Design review of a minibinder against a DUF3299 protein

The site on this DUF3299 domain-containing protein from Litorivicinus lipolyticus posed a mixed chemical problem. Aromatic, aliphatic and proline side chains lay among many acidic ones, so a binder had to cover greasy surface without burying unpaired charges.

Target sequence: MIKSVGAIALLFSALGASASWFSSDDPIRLDDARLKQSYASWDGLIPPDAYAWVPENPSFELIDSDEFQRQLEASGASLNEGMQGKAIGIGGFMVPIDVDGQQVLTFLLVPEAGQCVHVPAPPINQTVLVDASLNPVLLRDLYQPIWVNGDIRVSRGDTDLAEYGYLLVDPRVYDLEIPDYDAALVPRHSGD

Starting minibinder, 63 residues: RAERIRALQRRQGRPGSPAFAEALAALPPETFDEVVAAVERGHTLIFVLVRGEPRVFPRRPRR

The predicted pose of the binder on its target:
């Protein structure tokens, strides 16, 4: 019994060294140095003029009209070409698409928990396909807010669950605390 | 009406951001009632910034 102490120490050292490279296991805050300095809100994926046609005080009768709803759909399908090729970070929720055990190879990133699964998909300008196939990420619960760094492409396409307007490549994924996600969803705008 | 705002947030999944709750709370009472009715008919809510201000619209579900 006493002679096994040296073997325990060696196993302890080997395990500690290999675990530090693949993920942050602790939730992070938005001021964490591991987040990129440039970040986007979901509003940044919407072209600045996409909703400019909306009247200041539309009646509900107007909102419910076929013409208003058709324009609303068209606004949601418009993409911000200015995002092409940017290194960004964005907060949202994981909707797994391609999974191998606990490893996710591709997923949709959506602004609200349960979209594409329990409730309808968001507009395509608020739907991002994340390609993690080169470095798979751990599976997250649909209600776990995450932060994703990566390089964004304006790239419309389809999955079995939803259509998307953006592709994010070379992702790094971090868990967020609930209060930090609320701040990331709706950053303070420049309005007066 | 705070109770009804929490019900709308639950239909969107987990509770949404404070901006969703604020945008819903800012609606005139008549408009709020009509938004609730639209969600009950199967519309979803979208939240967008229009000229820097949070706005909420019921969106018809796709077929």
């Amino acid at each position: 019994m006493i002679k096994s102490v040296g073997a325990i120490a060696l196993l302890f050292s080997a395990l500690g060294a290999s675990a530090s490279w693949f993920s942050s296991d602790d939730p992070i805050r938005l001021d964490d140095a591991r987040l990129k300095q440039s970040y986007a809100s979901w509003d940044g994926l919407i072209p600045p003029d996409a909703y400019a046609w909306v009247p200041e005080n539309p009646s509900f009768e107007l909102i419910d009209s076929d013409e208003f709803q058709r324009q609303l759909e068209a606004s949601g399908a418009s993409l911000n070409e200015g995002m092409q090729g940017k290194a960004i970070g964005i907060g949202g929720f994981m909707v797994p698409i391609d999974v191998d055990g606990q490893q996710v190879l591709t997923f949709l990133l959506v602004p609200e928990a349960g979209q594409c699964v329990h409730v309808p998909a968001p507009p395509i300008n608020q739907t991002v396909l994340v390609d993690a196939s080169l470095n798979p990420v751990l599976l997250r619960d649909l209600y776990q807010p995450i932060w994703v760094n990566g390089d964004i492409r304006v790239s419309r396409g389809d999955t079995d669950l939803a259509e998307y307007g953006y592709l994010l490549v070379d992702p790094r994924v971090y868990d967020l605390e609930i209060p930090d996600y609320d701040a990331a969803l709706v950053p303070r705008h420049s309005g007066d | 009406r705070a109770e009804r705002i929490r019900a709308l947030q639950r239909r969107q999944g987990r509770p949404g951001s404070p901006a969703f709750a604020e945008a819903l709370a800012a609606l005139p009472p008549e408009t709020f009632d009509e938004v609730v009715a639209a969600v009950e008919r199967g519309h979803t809510l979208i939240f967008v910034l229009v000229r820097g201000e949070p706005r909420v619209f019921p969106r018809r579900p796709r077929r």

All structures and binding effects here were computed, and would need experiments to confirm them. Each round edited the template, meaning the best design so far. Edited positions belong to the binder, and target residues are marked as such.

1. The first round changed Q to A at position 12, G to D at 16, I to A at 46 and F to Y at 57. Q12 had no steady contact and G16 grazed target D182. On the strands, I46 lay against target L72 and P123, and F57 against target V54, I63, F68 and L72. The variant was predicted to bind about as well as the template, which stayed. The pose shifted, A46 only brushed target L72, and Y57 kept its predecessor's partners, suggesting that the patch accepted either ring.

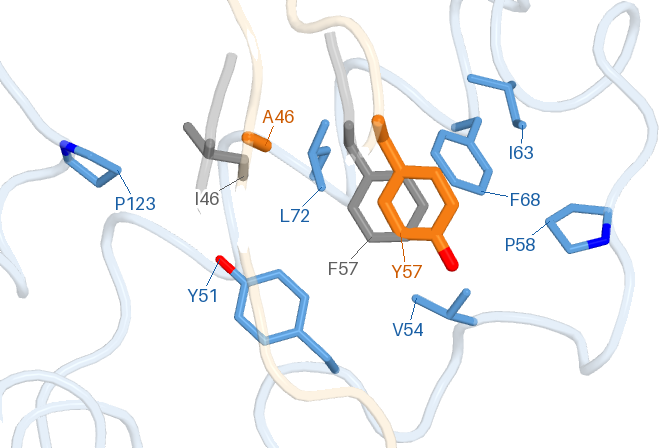
F to Y at 57 and I to A at 46 (old side chains gray, new orange), with target Y51, V54, P58, I63, F68, L72 and P123 in blue. Dashes in these pictures mark polar contacts in a single prediction; the text goes by what most predictions agree on, which may be fewer bonds.

2. The edits were P to E at position 18, F to Q at 20, I to K at 46 and R to M at 51. P18 had rested on target D182 and I46 on target L72 and P123. F20 had no steady partner, while R51 hydrogen-bonded to the target backbone at A52 and V54. Together they rendered the binder far less sticky in the prediction and were dropped. No reliable pose emerged, though charge beside a nonpolar patch was one plausible cost.

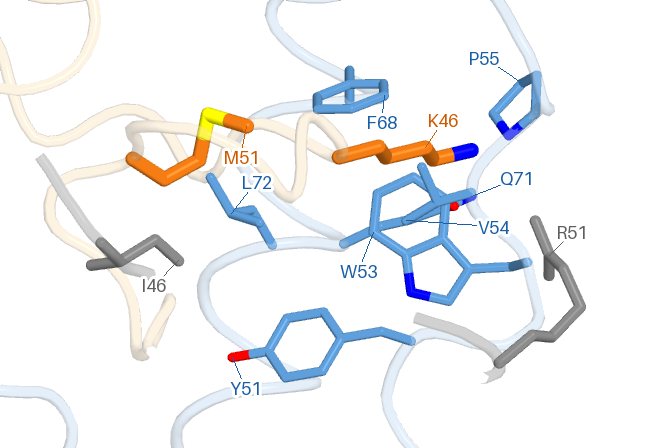
R to M at 51 and I to K at 46 on the template's pose, with target Y51, W53, V54, P55, F68, Q71 and L72.

3. This round changed F to V at position 47, a first-strand residue that had grazed target Q126. In a word, the predicted effect was neutral, and the template stood. V47 made no steady contact in a shifted pose, so the phenyl ring had probably contributed little.

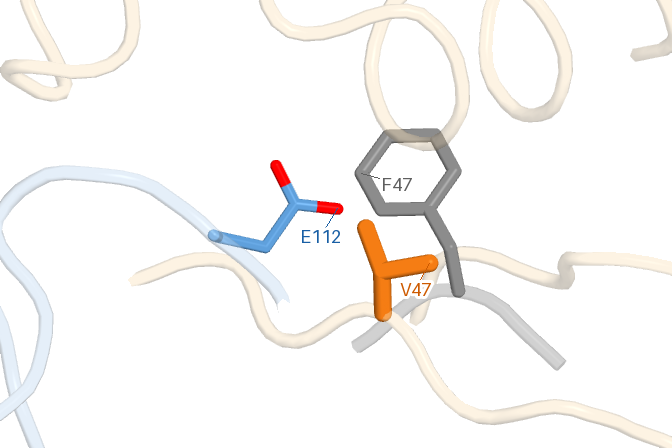
F to V at 47, with target E112.

4. The edits were S to Y at position 17, L to R at 49, R to I at 51 and G to L at 52. S17 had brushed target D182, L49 leaned on target D43, R51 held the target backbone, and G52 had no steady partner. With these in place, predicted binding fell sharply, and none was kept. The complex was too uncertain to explain why, though replacing a loop glycine may have strained the turn between the strands.

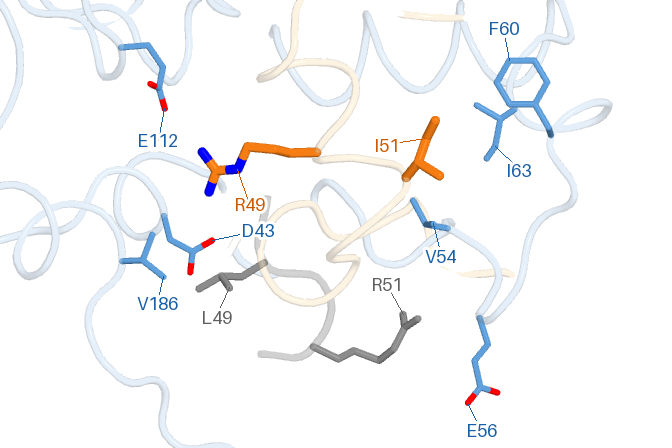
R to I at 51 and L to R at 49 on the template's pose, with target D43, V54, E56, F60, I63, E112 and V186.

5. This round changed Q to E at position 12, P to E at 18, A to L at 19 and R to E at 60. Q12 had lacked a partner, P18 met target D182, and A19 grazed target V186. R60 formed a salt bridge with target D66 and hydrogen bonds with target D64 and Q69. The computed verdict was an impaired binder, which was set aside. No dependable pose resulted, but the acidic site plausibly repelled the added glutamates.

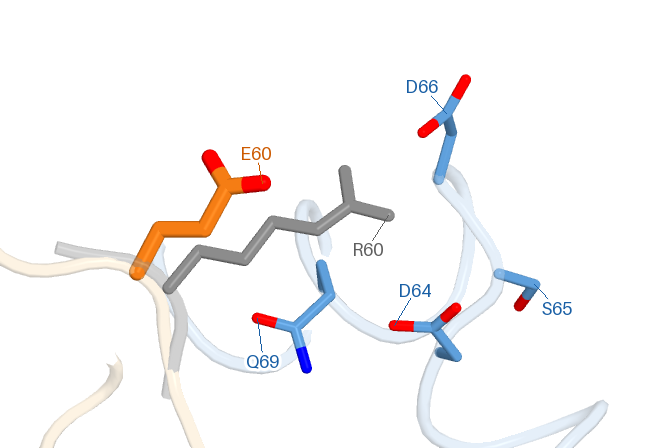
R to E at 60, with target D64, S65, D66 and Q69.

6. The edits were L to A at position 49, R to Q at 55, R to E at 59 and R to S at 60. L49 had touched target D43, and R55 skimmed the target loop around P55. R59 met target L72, A121 and P123, and R60 held target D64, D66 and Q69. The set produced weaker predicted binding and was discarded. The pose was uncertain, but removing arginines probably reduced attraction to the acidic surface.

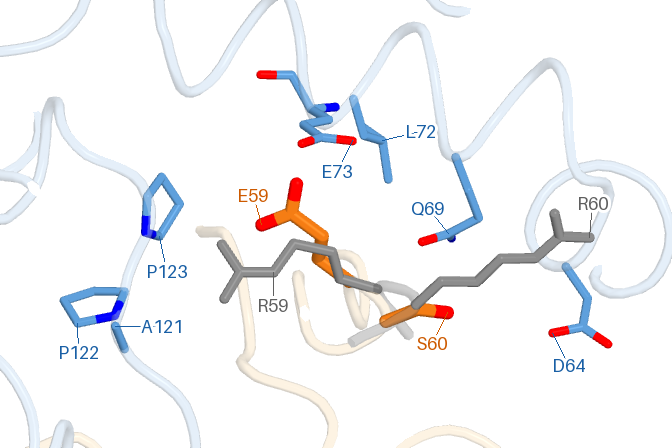
R to E at 59 and R to S at 60, with target D64, Q69, L72, E73, A121, P122 and P123.

7. This round changed R to K at position 59, on the second strand, where arginine had lain against target L72 and P123 and bonded to the backbone of target A121. The variant was modelled as about equally effective, and the template stayed. The pose shifted and K59 paired with target E73, perhaps offsetting the lost contacts.

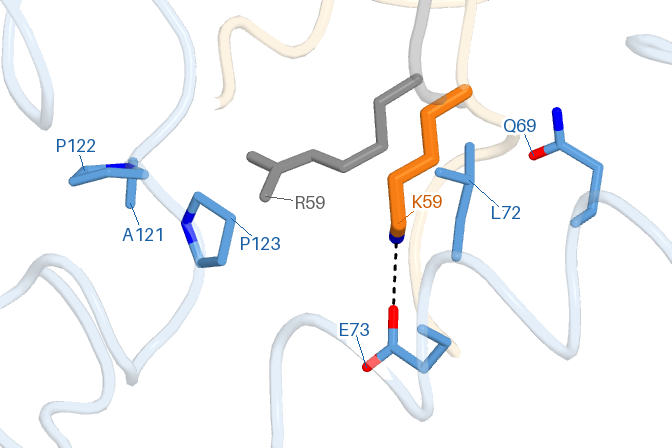
R to K at 59, with target Q69, L72, E73, A121, P122 and P123.

8. The edit was H to Y at position 43, a loop residue that had scarcely reached target D64. It made the binder far stickier in the prediction, and this became the template. Y43 lay against target D64 and hydrogen-bonded to it, probably thanks to its longer reach. Elsewhere, binder S17 gained a hydrogen bond to target E112 and binder L49 reached target W42, while some strand contacts lapsed.

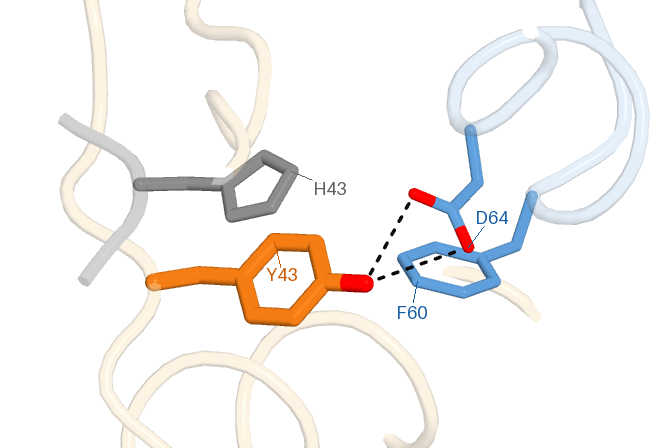
H to Y at 43, with target F60 and D64.

9. This round changed R to K at position 14, E to I at 34, R to H at 59 and R to S at 62. R14 had touched target E112 and E34 target F60, while R59 and R62 both formed salt bridges with target E73 in this template. In brief, the prediction was far worse, and the edits were dropped. No trustworthy pose remained, so lost charge pairing was only a possible cause.

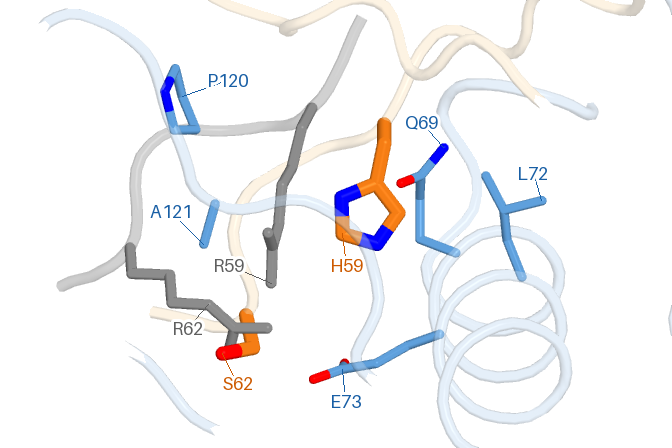
R to H at 59 and R to S at 62, with target Q69, L72, E73, P120 and A121.

10. The edits were G to R at position 13, E to R at 22, V to F at 35 and F to W at 47. G13 had skimmed target A113, G114 and Y143, and E22 had no steady partner. V35 grazed target F60, and F47 rested on target E112. Predicted binding rose, and all were carried forward. R13 reached target H118, R22 paired with target D182 and touched target L185, and F35 covered target F60 and I63. W47 lay on target P111 and E112, giving the latter a hydrogen bond that phenylalanine could not. Fuller packing and better charge matching probably both helped, though this round isolated neither.

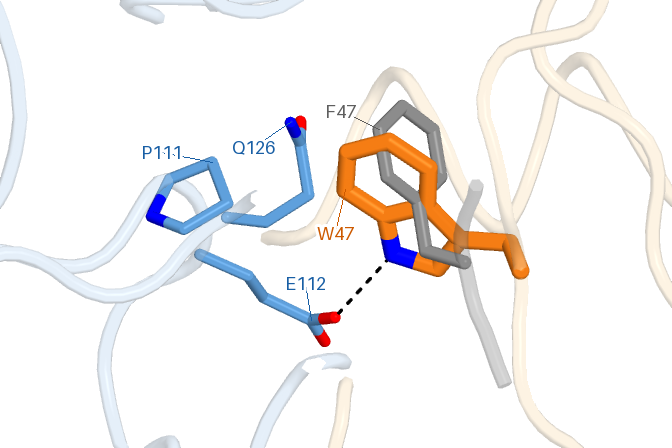
F to W at 47, with target P111, E112 and Q126.

11. This round changed R to N at position 13, A to K at 19, V to M at 48 and V to Y at 50. R13 had rested on target H118, A19 grazed target D182 and A184, and both valines met target Y51. The computed verdict was a severely impaired binder, and the template stood. With no reliable pose, crowding around target Y51 remained a guess.

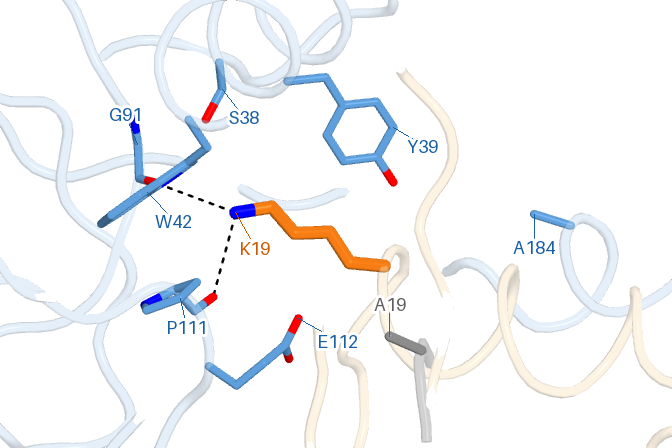
A to K at 19, with target S38, Y39, W42, G91, P111, E112 and A184.

12. The edit was R to N at position 22, in the second helix, where arginine had paired with target D182 and leaned on target L185. It produced weaker predicted binding and was not kept. N22 made no steady contact, and binder R14 lost target V119. Asparagine apparently lacked the length and charge needed here.

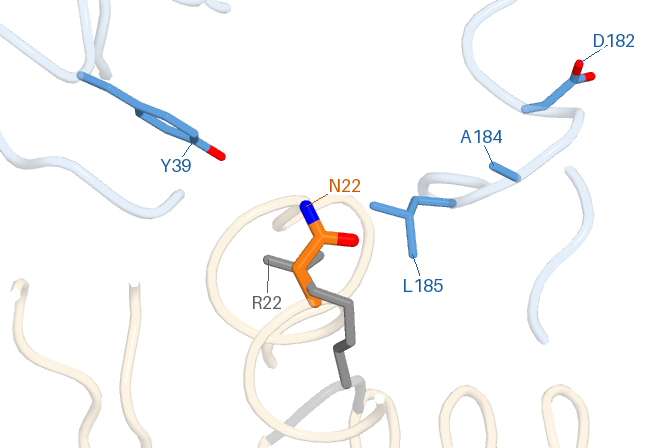
R to N at 22, with target Y39, D182, A184 and L185.

13. This round changed Y to F at position 43, where tyrosine had lain against target F60 and D64 and hydrogen-bonded to the latter. The variant was a weaker binder by computation, so tyrosine stayed. F43 kept the packing but lost the bond, which implied that the hydroxyl itself mattered.

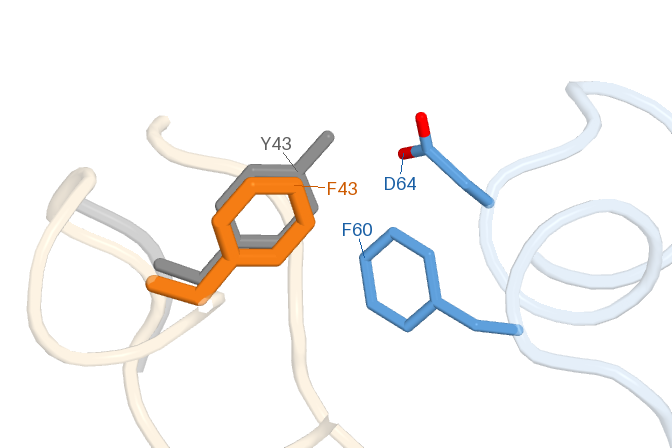
Y to F at 43, with target F60 and D64.

14. The edits were E to Q at position 34 and R to K at 59. E34, in the third helix, had rested on target F60, while R59 by then only brushed target Q69 and P120. The modelled binder was about as sticky as before, and the template stood. Q34 still met target F60 and K59 grazed target Q69, suggesting that packing at 34 did not need a charge.

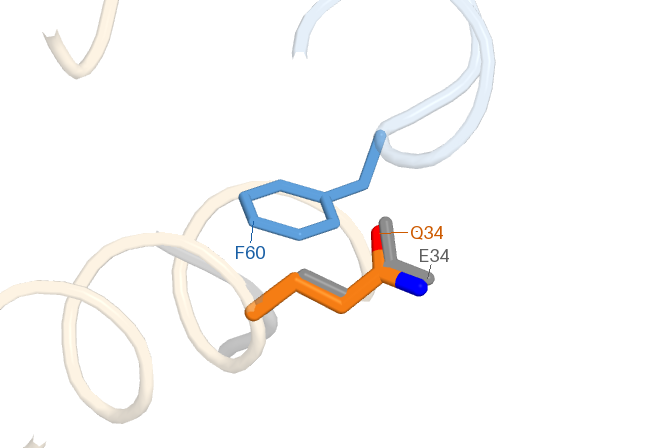
E to Q at 34, with target F60.

15. This round changed P to R at position 15, a loop residue without a steady partner, and R to F at 59, which had skimmed target Q69 and P120. In a word, the prediction was better, and both edits were kept. R15 found no steady contact, while F59 settled on target L72. Binder I46 gained target P120, and binder R14 lost its packing on target E112. A ring plausibly suited the leucine, but the loop edit could also have contributed.

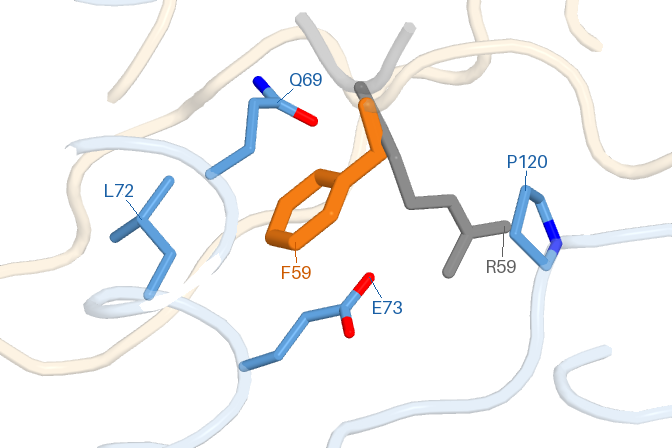
R to F at 59, with target Q69, L72, E73 and P120.

The best design combined the edits of rounds 8, 10 and 15. It was predicted to bind far better than the start, with a confidently modelled interface.

Final sequence: RAERIRALQRRQRRRGSPAFARALAALPPETFDEFVAAVERGYTLIWVLVRGEPRVFPFRPRR

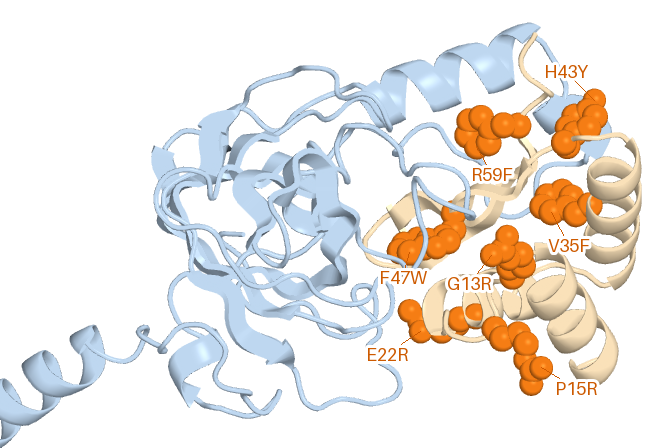
The final complex, with the target pale blue, the binder pale orange and side chains that differ from the start as orange spheres.

The predictions favored aromatic packing on the target's nonpolar surface, with polar partners for the surrounding acids. Single edits gave the firmest support to tyrosine at 43, bonding to target D64, and arginine at 22, pairing with target D182. Binder F35, F57 and F59 covered target F60, I63, F68 and L72 between them. Binder R14, S17 and W47 gathered around target E112, and binder R60 held target D64, D66 and Q69. The case for these rested on contacts and grouped edits. Position 34 tolerated glutamine, and 59 accepted arginine, lysine or phenylalanine.

The predictions disfavored losing the hydroxyl at 43 or putting a short neutral residue at 22. With less certainty about individual causes, they also disfavored sets of edits that stripped arginines, added glutamates, put charge at 46 or 49, replaced R51 and G52, or enlarged the valines at 48 and 50 beside target Y51.